Minibinder variants against the ATP synthase epsilon chain

The target was the epsilon chain of ATP synthase from the Patescibacteria group, a subunit of the enzyme's central stalk. The binding site covered a face of beta strands, the adjoining loops and a helical stretch rich in charged residues.

Target sequence: MSKQLKLKIVTPEKLILEEDVFSVTVPTTEGEITILPDHIPLVSGLASGDIVARNKEGEIPIALVGGFVEVKNNENKETEVAILADFAENVGEITEEMIEKAKQKAEELRKQALNKEVVDYEHFETELERSLTRVKIADKWKNKKYQK

Starting 72-residue minibinder: ERWRFTRDADQRRAFRDLQAQARALGGTISVKTGILRLSDPRQSYSFRISPDTPDEDVLLLARIFVEELEQR

Computation, not experiment, supplied every structure and every judgment of whether an edit strengthened, weakened or maintained binding. In the starting model, the binder's second helix lay across target V43, F68, E70 and L84. Its third strand ran past target F68 and D86, and its second strand reached target E122 and H123. Each mutant was made from, and compared with, the parent sequence, meaning the best design up to that point.

L60W, in the binder's second helix, ranked higher than the starting design and was kept. Leucine had touched only target L84, whereas tryptophan also reached F68 and A82 and formed a hydrogen bond with E70. The indole probably suited this patch because it offers a broad nonpolar face with a hydrogen-bond donor at its edge.

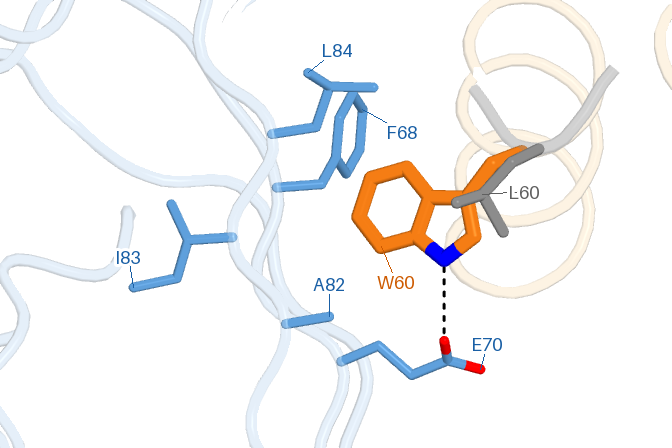
L60W, with the old side chain in gray, the new one in orange and target F68, E70, A82 and L84 in blue. These views use one predicted model apiece and draw its polar contacts as dashes; only those that persist from model to model count as bonds in the text.

S46H, in the third strand, scored level with the parent sequence and was not retained. Serine had only grazed target D86 and T126. Histidine rested against T126, but binder R48 lost its hydrogen bond to that same threonine, so the gain and loss may have cancelled.

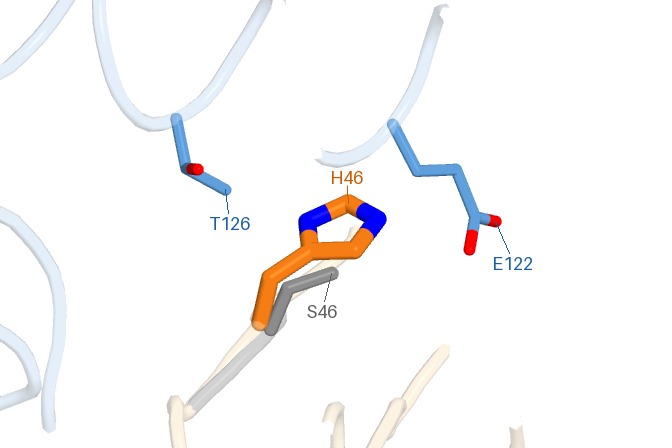
S46H beside target E122 and T126.

L61Y, in the second helix, was expected to enhance affinity and joined the parent sequence. Tyrosine preserved the leucine's contact with target L84, extended to P12 and A85, and hydrogen-bonded to the backbone of V10 and A85. Anchoring a ring to the target's main chain apparently outweighed the losses nearby, which included the bond from binder W60 to target E70.

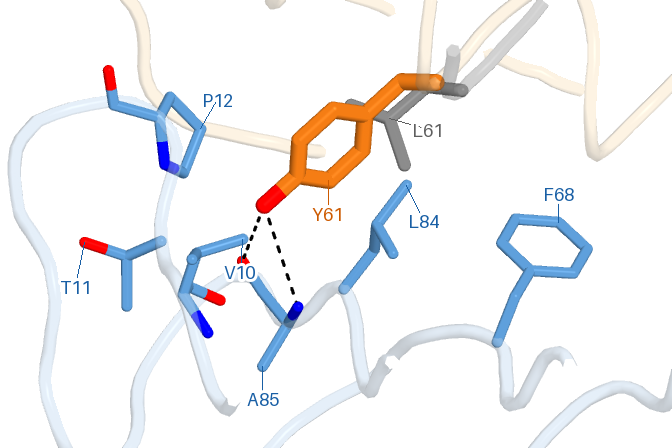
L61Y among target V10, P12, L84 and A85.

I35Y/F47V/Y61F ranked far lower and was dropped. In the second strand, tyrosine met target H123 as isoleucine had. In the third, valine gave up the phenylalanine's contacts with target G67, F68 and A85 and picked up P12. Binder F61 packed as before but had no hydroxyl for the backbone hydrogen bonds. This mutant alone could not show which loss mattered.

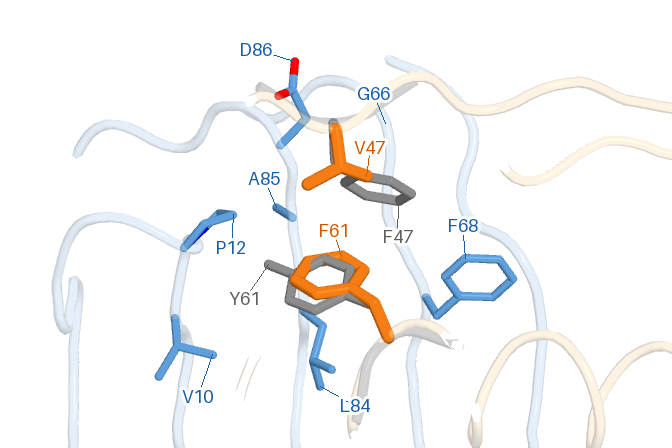
Y61F and F47V with target V10, P12, F68, A85 and D86.

Y45H/I49R/I64V was predicted to be very harmful, and no reliable binding arrangement emerged. In the parent sequence, binder Y45 lay on target G66, G67 and F68, the binder's loop residue I49 on target P12, and binder I64 on target F68, E70 and L84. Making these side chains smaller or more polar may have removed too much nonpolar packing at once.

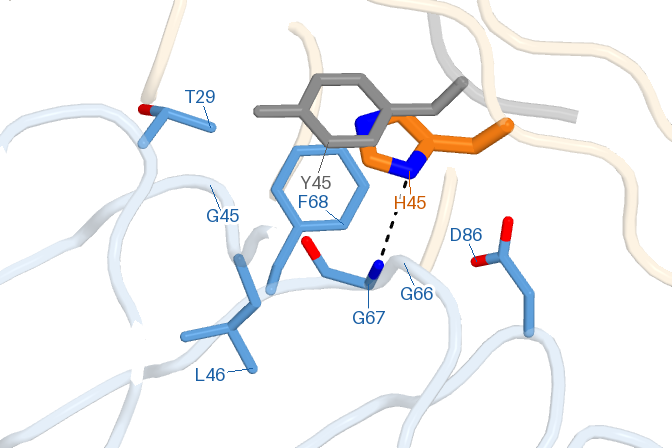
Y45H near target G45, G66, G67 and F68.

R37K/I64F/E67N scored far below the parent sequence and could not be placed on the target with confidence. Binder R37 had formed a salt bridge with target E122, while binder I64 and E67 both sat near target E70. A rigid phenyl ring may have crowded the helix against the target's strands, though there were no dependable contacts to confirm this.

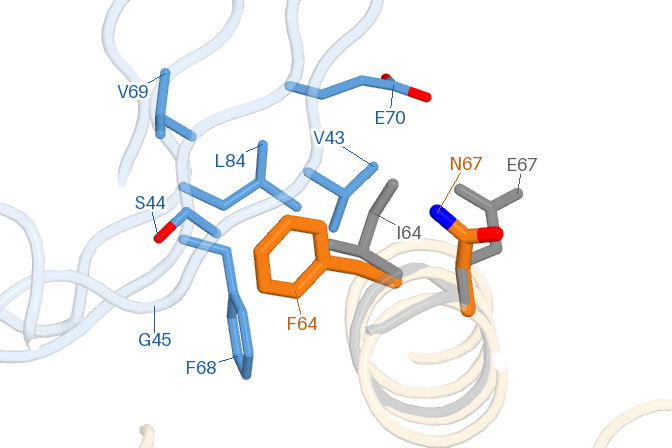
I64F and E67N laid onto the parent's pose, with target V43, F68, E70 and L84.

S46R was predicted to be helpful and was carried forward. Where serine had hardly reached the target, arginine stretched from the third strand along target E122, E125 and T126 and formed a salt bridge with E122. Length and positive charge seem to have suited this acidic helix, which would also explain why the shorter, mostly neutral histidine brought no benefit.

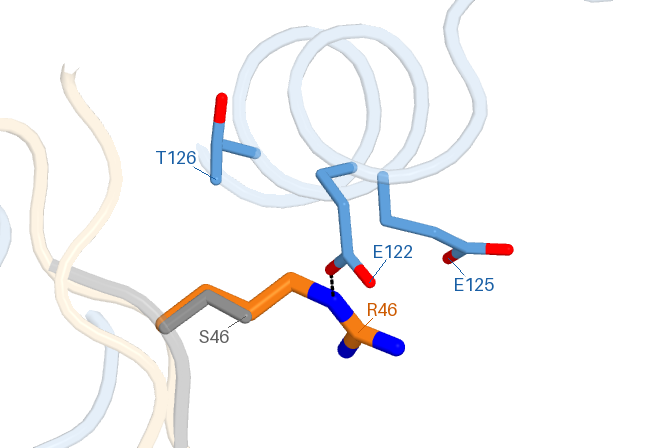
S46R alongside target E122, E125 and T126.

Y61L/I64F/E68D, all in the second helix, was expected to reduce affinity sharply and gave no trustworthy model of the complex. It removed the tyrosine that bonded to the target backbone, enlarged position 64, and shortened a glutamate that had lain on target V43, S44 and F68. Reversing L61Y was a likely cost, but the other edits could have contributed.

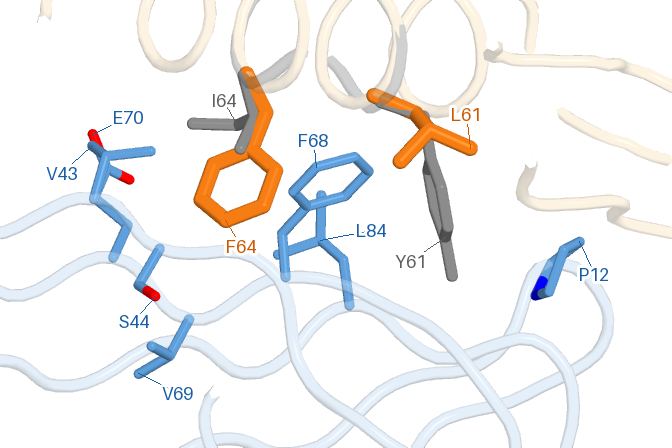
I64F and Y61L superimposed on the parent's pose, with target P12, F68, E70 and L84.

D57I, also in the second helix, was predicted to be harmless but no improvement, so the parent sequence stood. Aspartate had made no lasting contact, and isoleucine only brushed target P12. Binder T53 lost a hydrogen bond to the backbone of that proline at no evident cost.

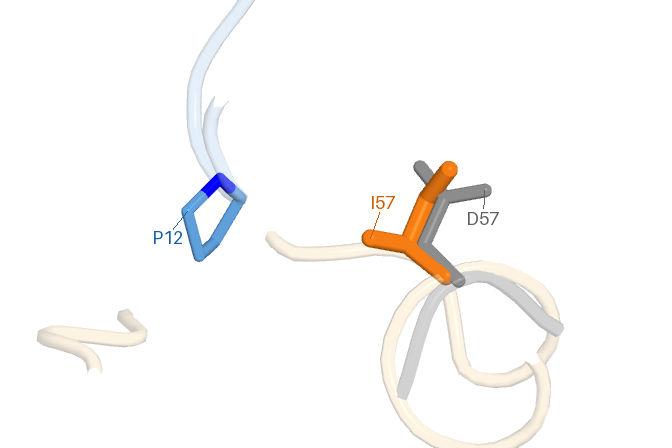
D57I next to target P12.

I35F/Y45H/I64A ranked lower and was set aside. Binder F35 exchanged target E122 for T126 while staying on H123. Binder H45 remained on target G67 and F68 and added a hydrogen bond to the G67 backbone, and binder A64 no longer reached target L84. Binder T33 and R48 also lost hydrogen bonds to target H123 and T126, respectively, so a disturbed fit along the target helix was one possible cause.

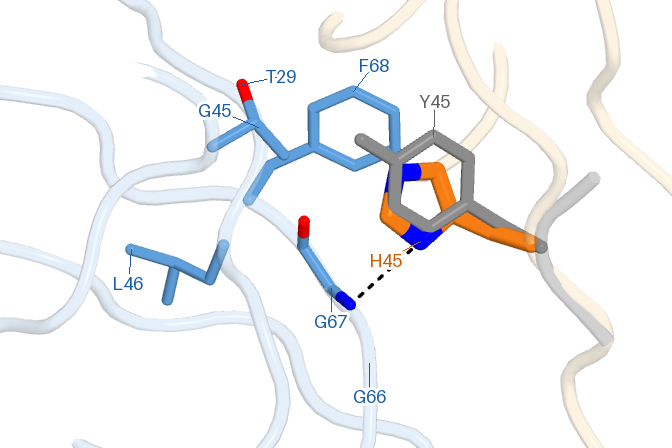
Y45H with target G45, L46, G67 and F68.

Q43N/D57I/I64A scored above the parent sequence, and all three edits were adopted. Binder residue 43 just skimmed target T29 before and after, and I57 again brushed target P12. Alanine at 64 kept target F68 but withdrew from E70 and L84, while binder W60 regained its hydrogen bond to target E70. The smaller residue may have let the tryptophan settle, although I64A was not isolated and had also appeared in the preceding, lower-ranked mutant.

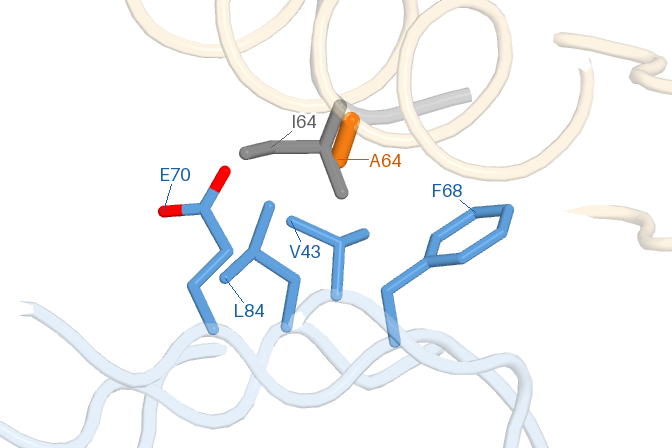
I64A facing target V43, F68, E70 and L84.

E68V left the ranking essentially unchanged and was not kept. Like glutamate, valine at this helix position lay against target V43 and S44, and it also touched target F68. Neither the charge nor the added nonpolar contact appeared to matter much here.

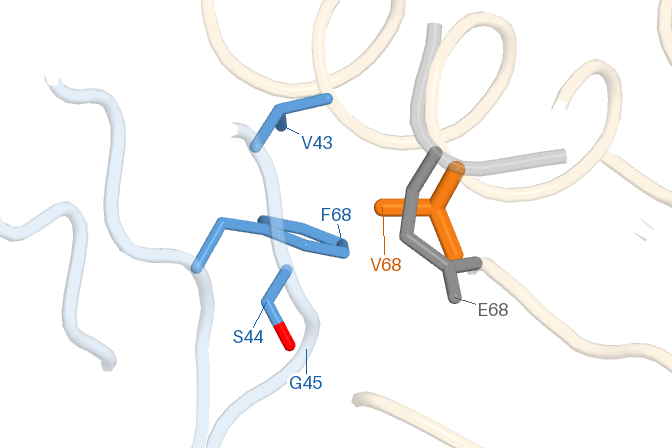
E68V beside target V43, S44 and F68.

W60F was predicted to be strongly harmful. Tryptophan had spanned target V10, E70, A82 and L84 and donated a hydrogen bond to E70, while phenylalanine held only L84, much like the original leucine. An aromatic ring was evidently not enough, and the patch seemed to need the indole's reach, its NH group, or both.

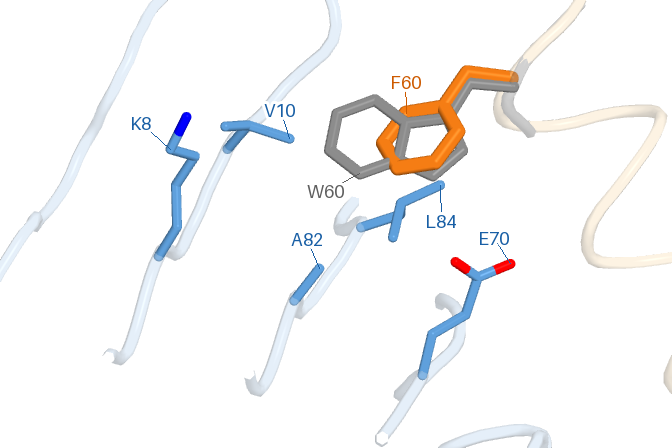
W60F among target V10, E70, A82 and L84.

R46K/Y61F/F65M scored below the parent sequence. Lysine formed a salt bridge with target E125 in place of E122 and lacked the arginine's packing along the helix. Binder F61 sat on target V10, T11, P12 and L84 without backbone hydrogen bonds, and binder M65 maintained the contact with target F68. The first two edits were the likelier causes, but their effects could not be separated.

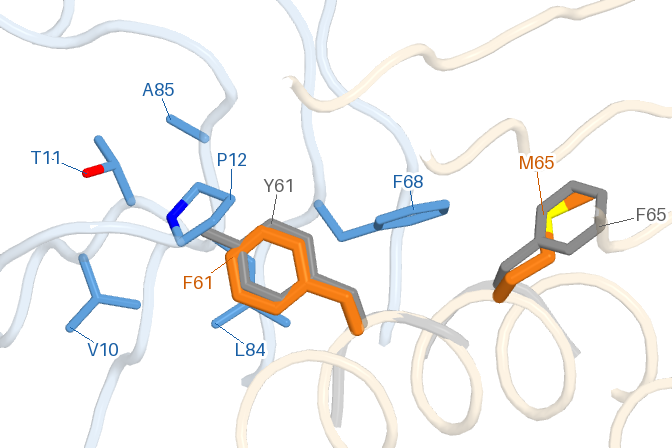
Y61F and F65M with target V10, P12, F68 and L84.

F47V on its own ranked about the same as the parent sequence and was not taken forward. Valine lost the ring's contacts with target G67, F68 and A85, kept D86 and gained P12. That tolerance suggested that the large drop with I35Y/F47V/Y61F came from the other edits or from the combination, although the parent sequence had changed since then.

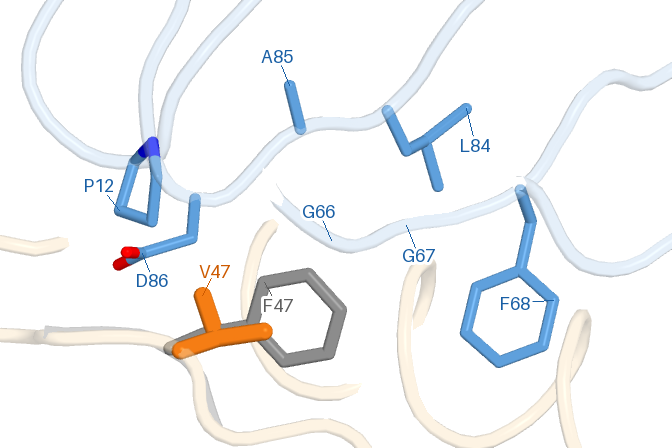
F47V near target P12, G67, F68, A85 and D86.

Q71I, at the end of the second helix, was expected to leave affinity about where it was, and glutamine stayed. A hydrogen bond to the backbone of target V43 gave way to nonpolar packing on the same residue, apparently an even trade.

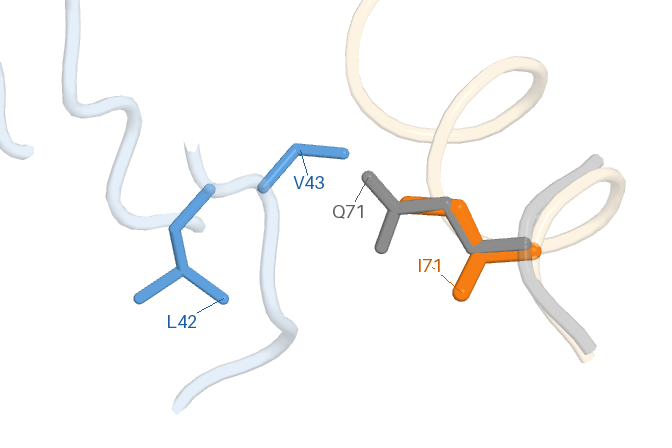
Q71I next to target L42 and V43.

L38T, in the second strand, was predicted to be harmless, with no gain to carry forward. Leucine had rested on target F68, which the shorter threonine scarcely reached. Binder Y45 meanwhile gained contacts with target L46 and G66, including a hydrogen bond to the L46 backbone, and these may have compensated.

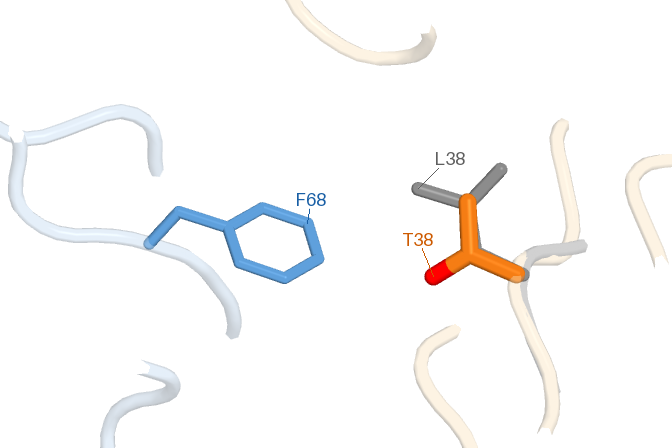
L38T with target F68.

Y61H ranked far lower than the parent sequence. Histidine still touched target P12 and L84, but lost the packing on A85 and the hydrogen bonds to the V10 and A85 backbone. Binder W60 also came away from target V10. Histidine can form hydrogen bonds, but it was probably too short to put a polar group where the tyrosine hydroxyl had been.

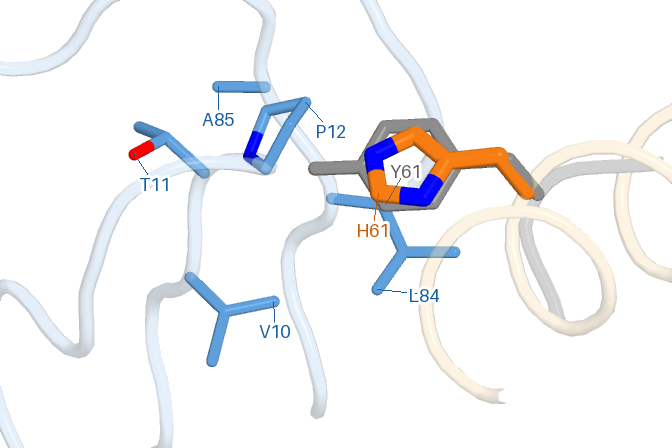
Y61H among target V10, P12, L84 and A85.

R48L/W60E/E67R was expected to reduce affinity and was dropped. Binder L48 kept the main-chain hydrogen bond to target D86 but lost the arginine's salt bridge to E127 and hydrogen bond to T126. Binder E60 touched only target L84, while binder R67 turned a like-charge pairing with target E70 into a salt bridge. Losing the tryptophan was a plausible main cost, perhaps softened by the new ion pair.

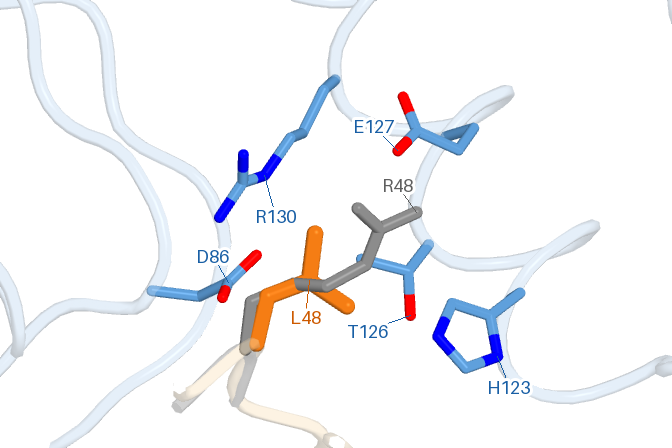
R48L beside target D86, H123, T126, E127 and R130.

The best design overall was Q43N/S46R/D57I/L60W/L61Y/I64A, which ranked far higher than the starting design and had a confidently predicted interface.

Final sequence: ERWRFTRDADQRRAFRDLQAQARALGGTISVKTGILRLSDPRNSYRFRISPDTPDEIVLWYARAFVEELEQR

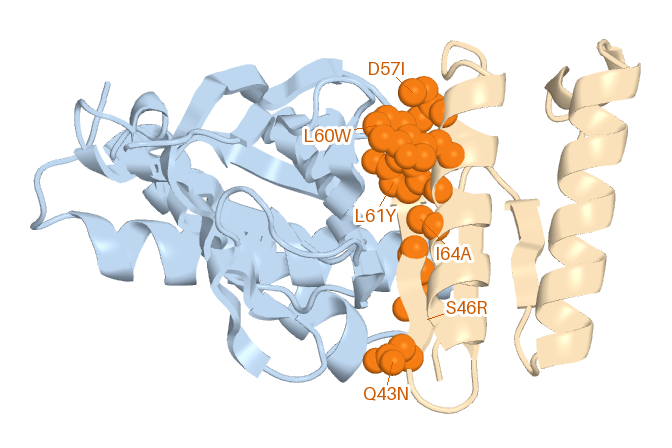
The final complex, with the target in pale blue, the binder in pale orange and side chains that differ from the start as orange spheres.

Against this target, the predictions favored two large aromatic residues with hydrogen-bonding groups, side by side on the binder's helix. Tryptophan at 60 covered target V10, A82 and L84 and bonded to E70, while tyrosine at 61 lay on target P12 and L84 and bonded to the backbone of V10 and A85. On the binder's third strand, they favored a long, positive arginine at 46 against target E122 and E125. Binder R48 paired with target E127 and binder Y45 covered target F68, though neither was edited alone. Alanine at 64 was favored only as part of a combination.

The clearest things to avoid were phenylalanine at 60 and histidine at 61. Every combination that removed Y61 also ranked lower, and both that placed phenylalanine at 64 ranked far lower, with the blame less certain. Binder positions 38, 47, 57, 68 and 71 each accepted a single edit with little change in predicted affinity, which made them the more promising places to allow variation.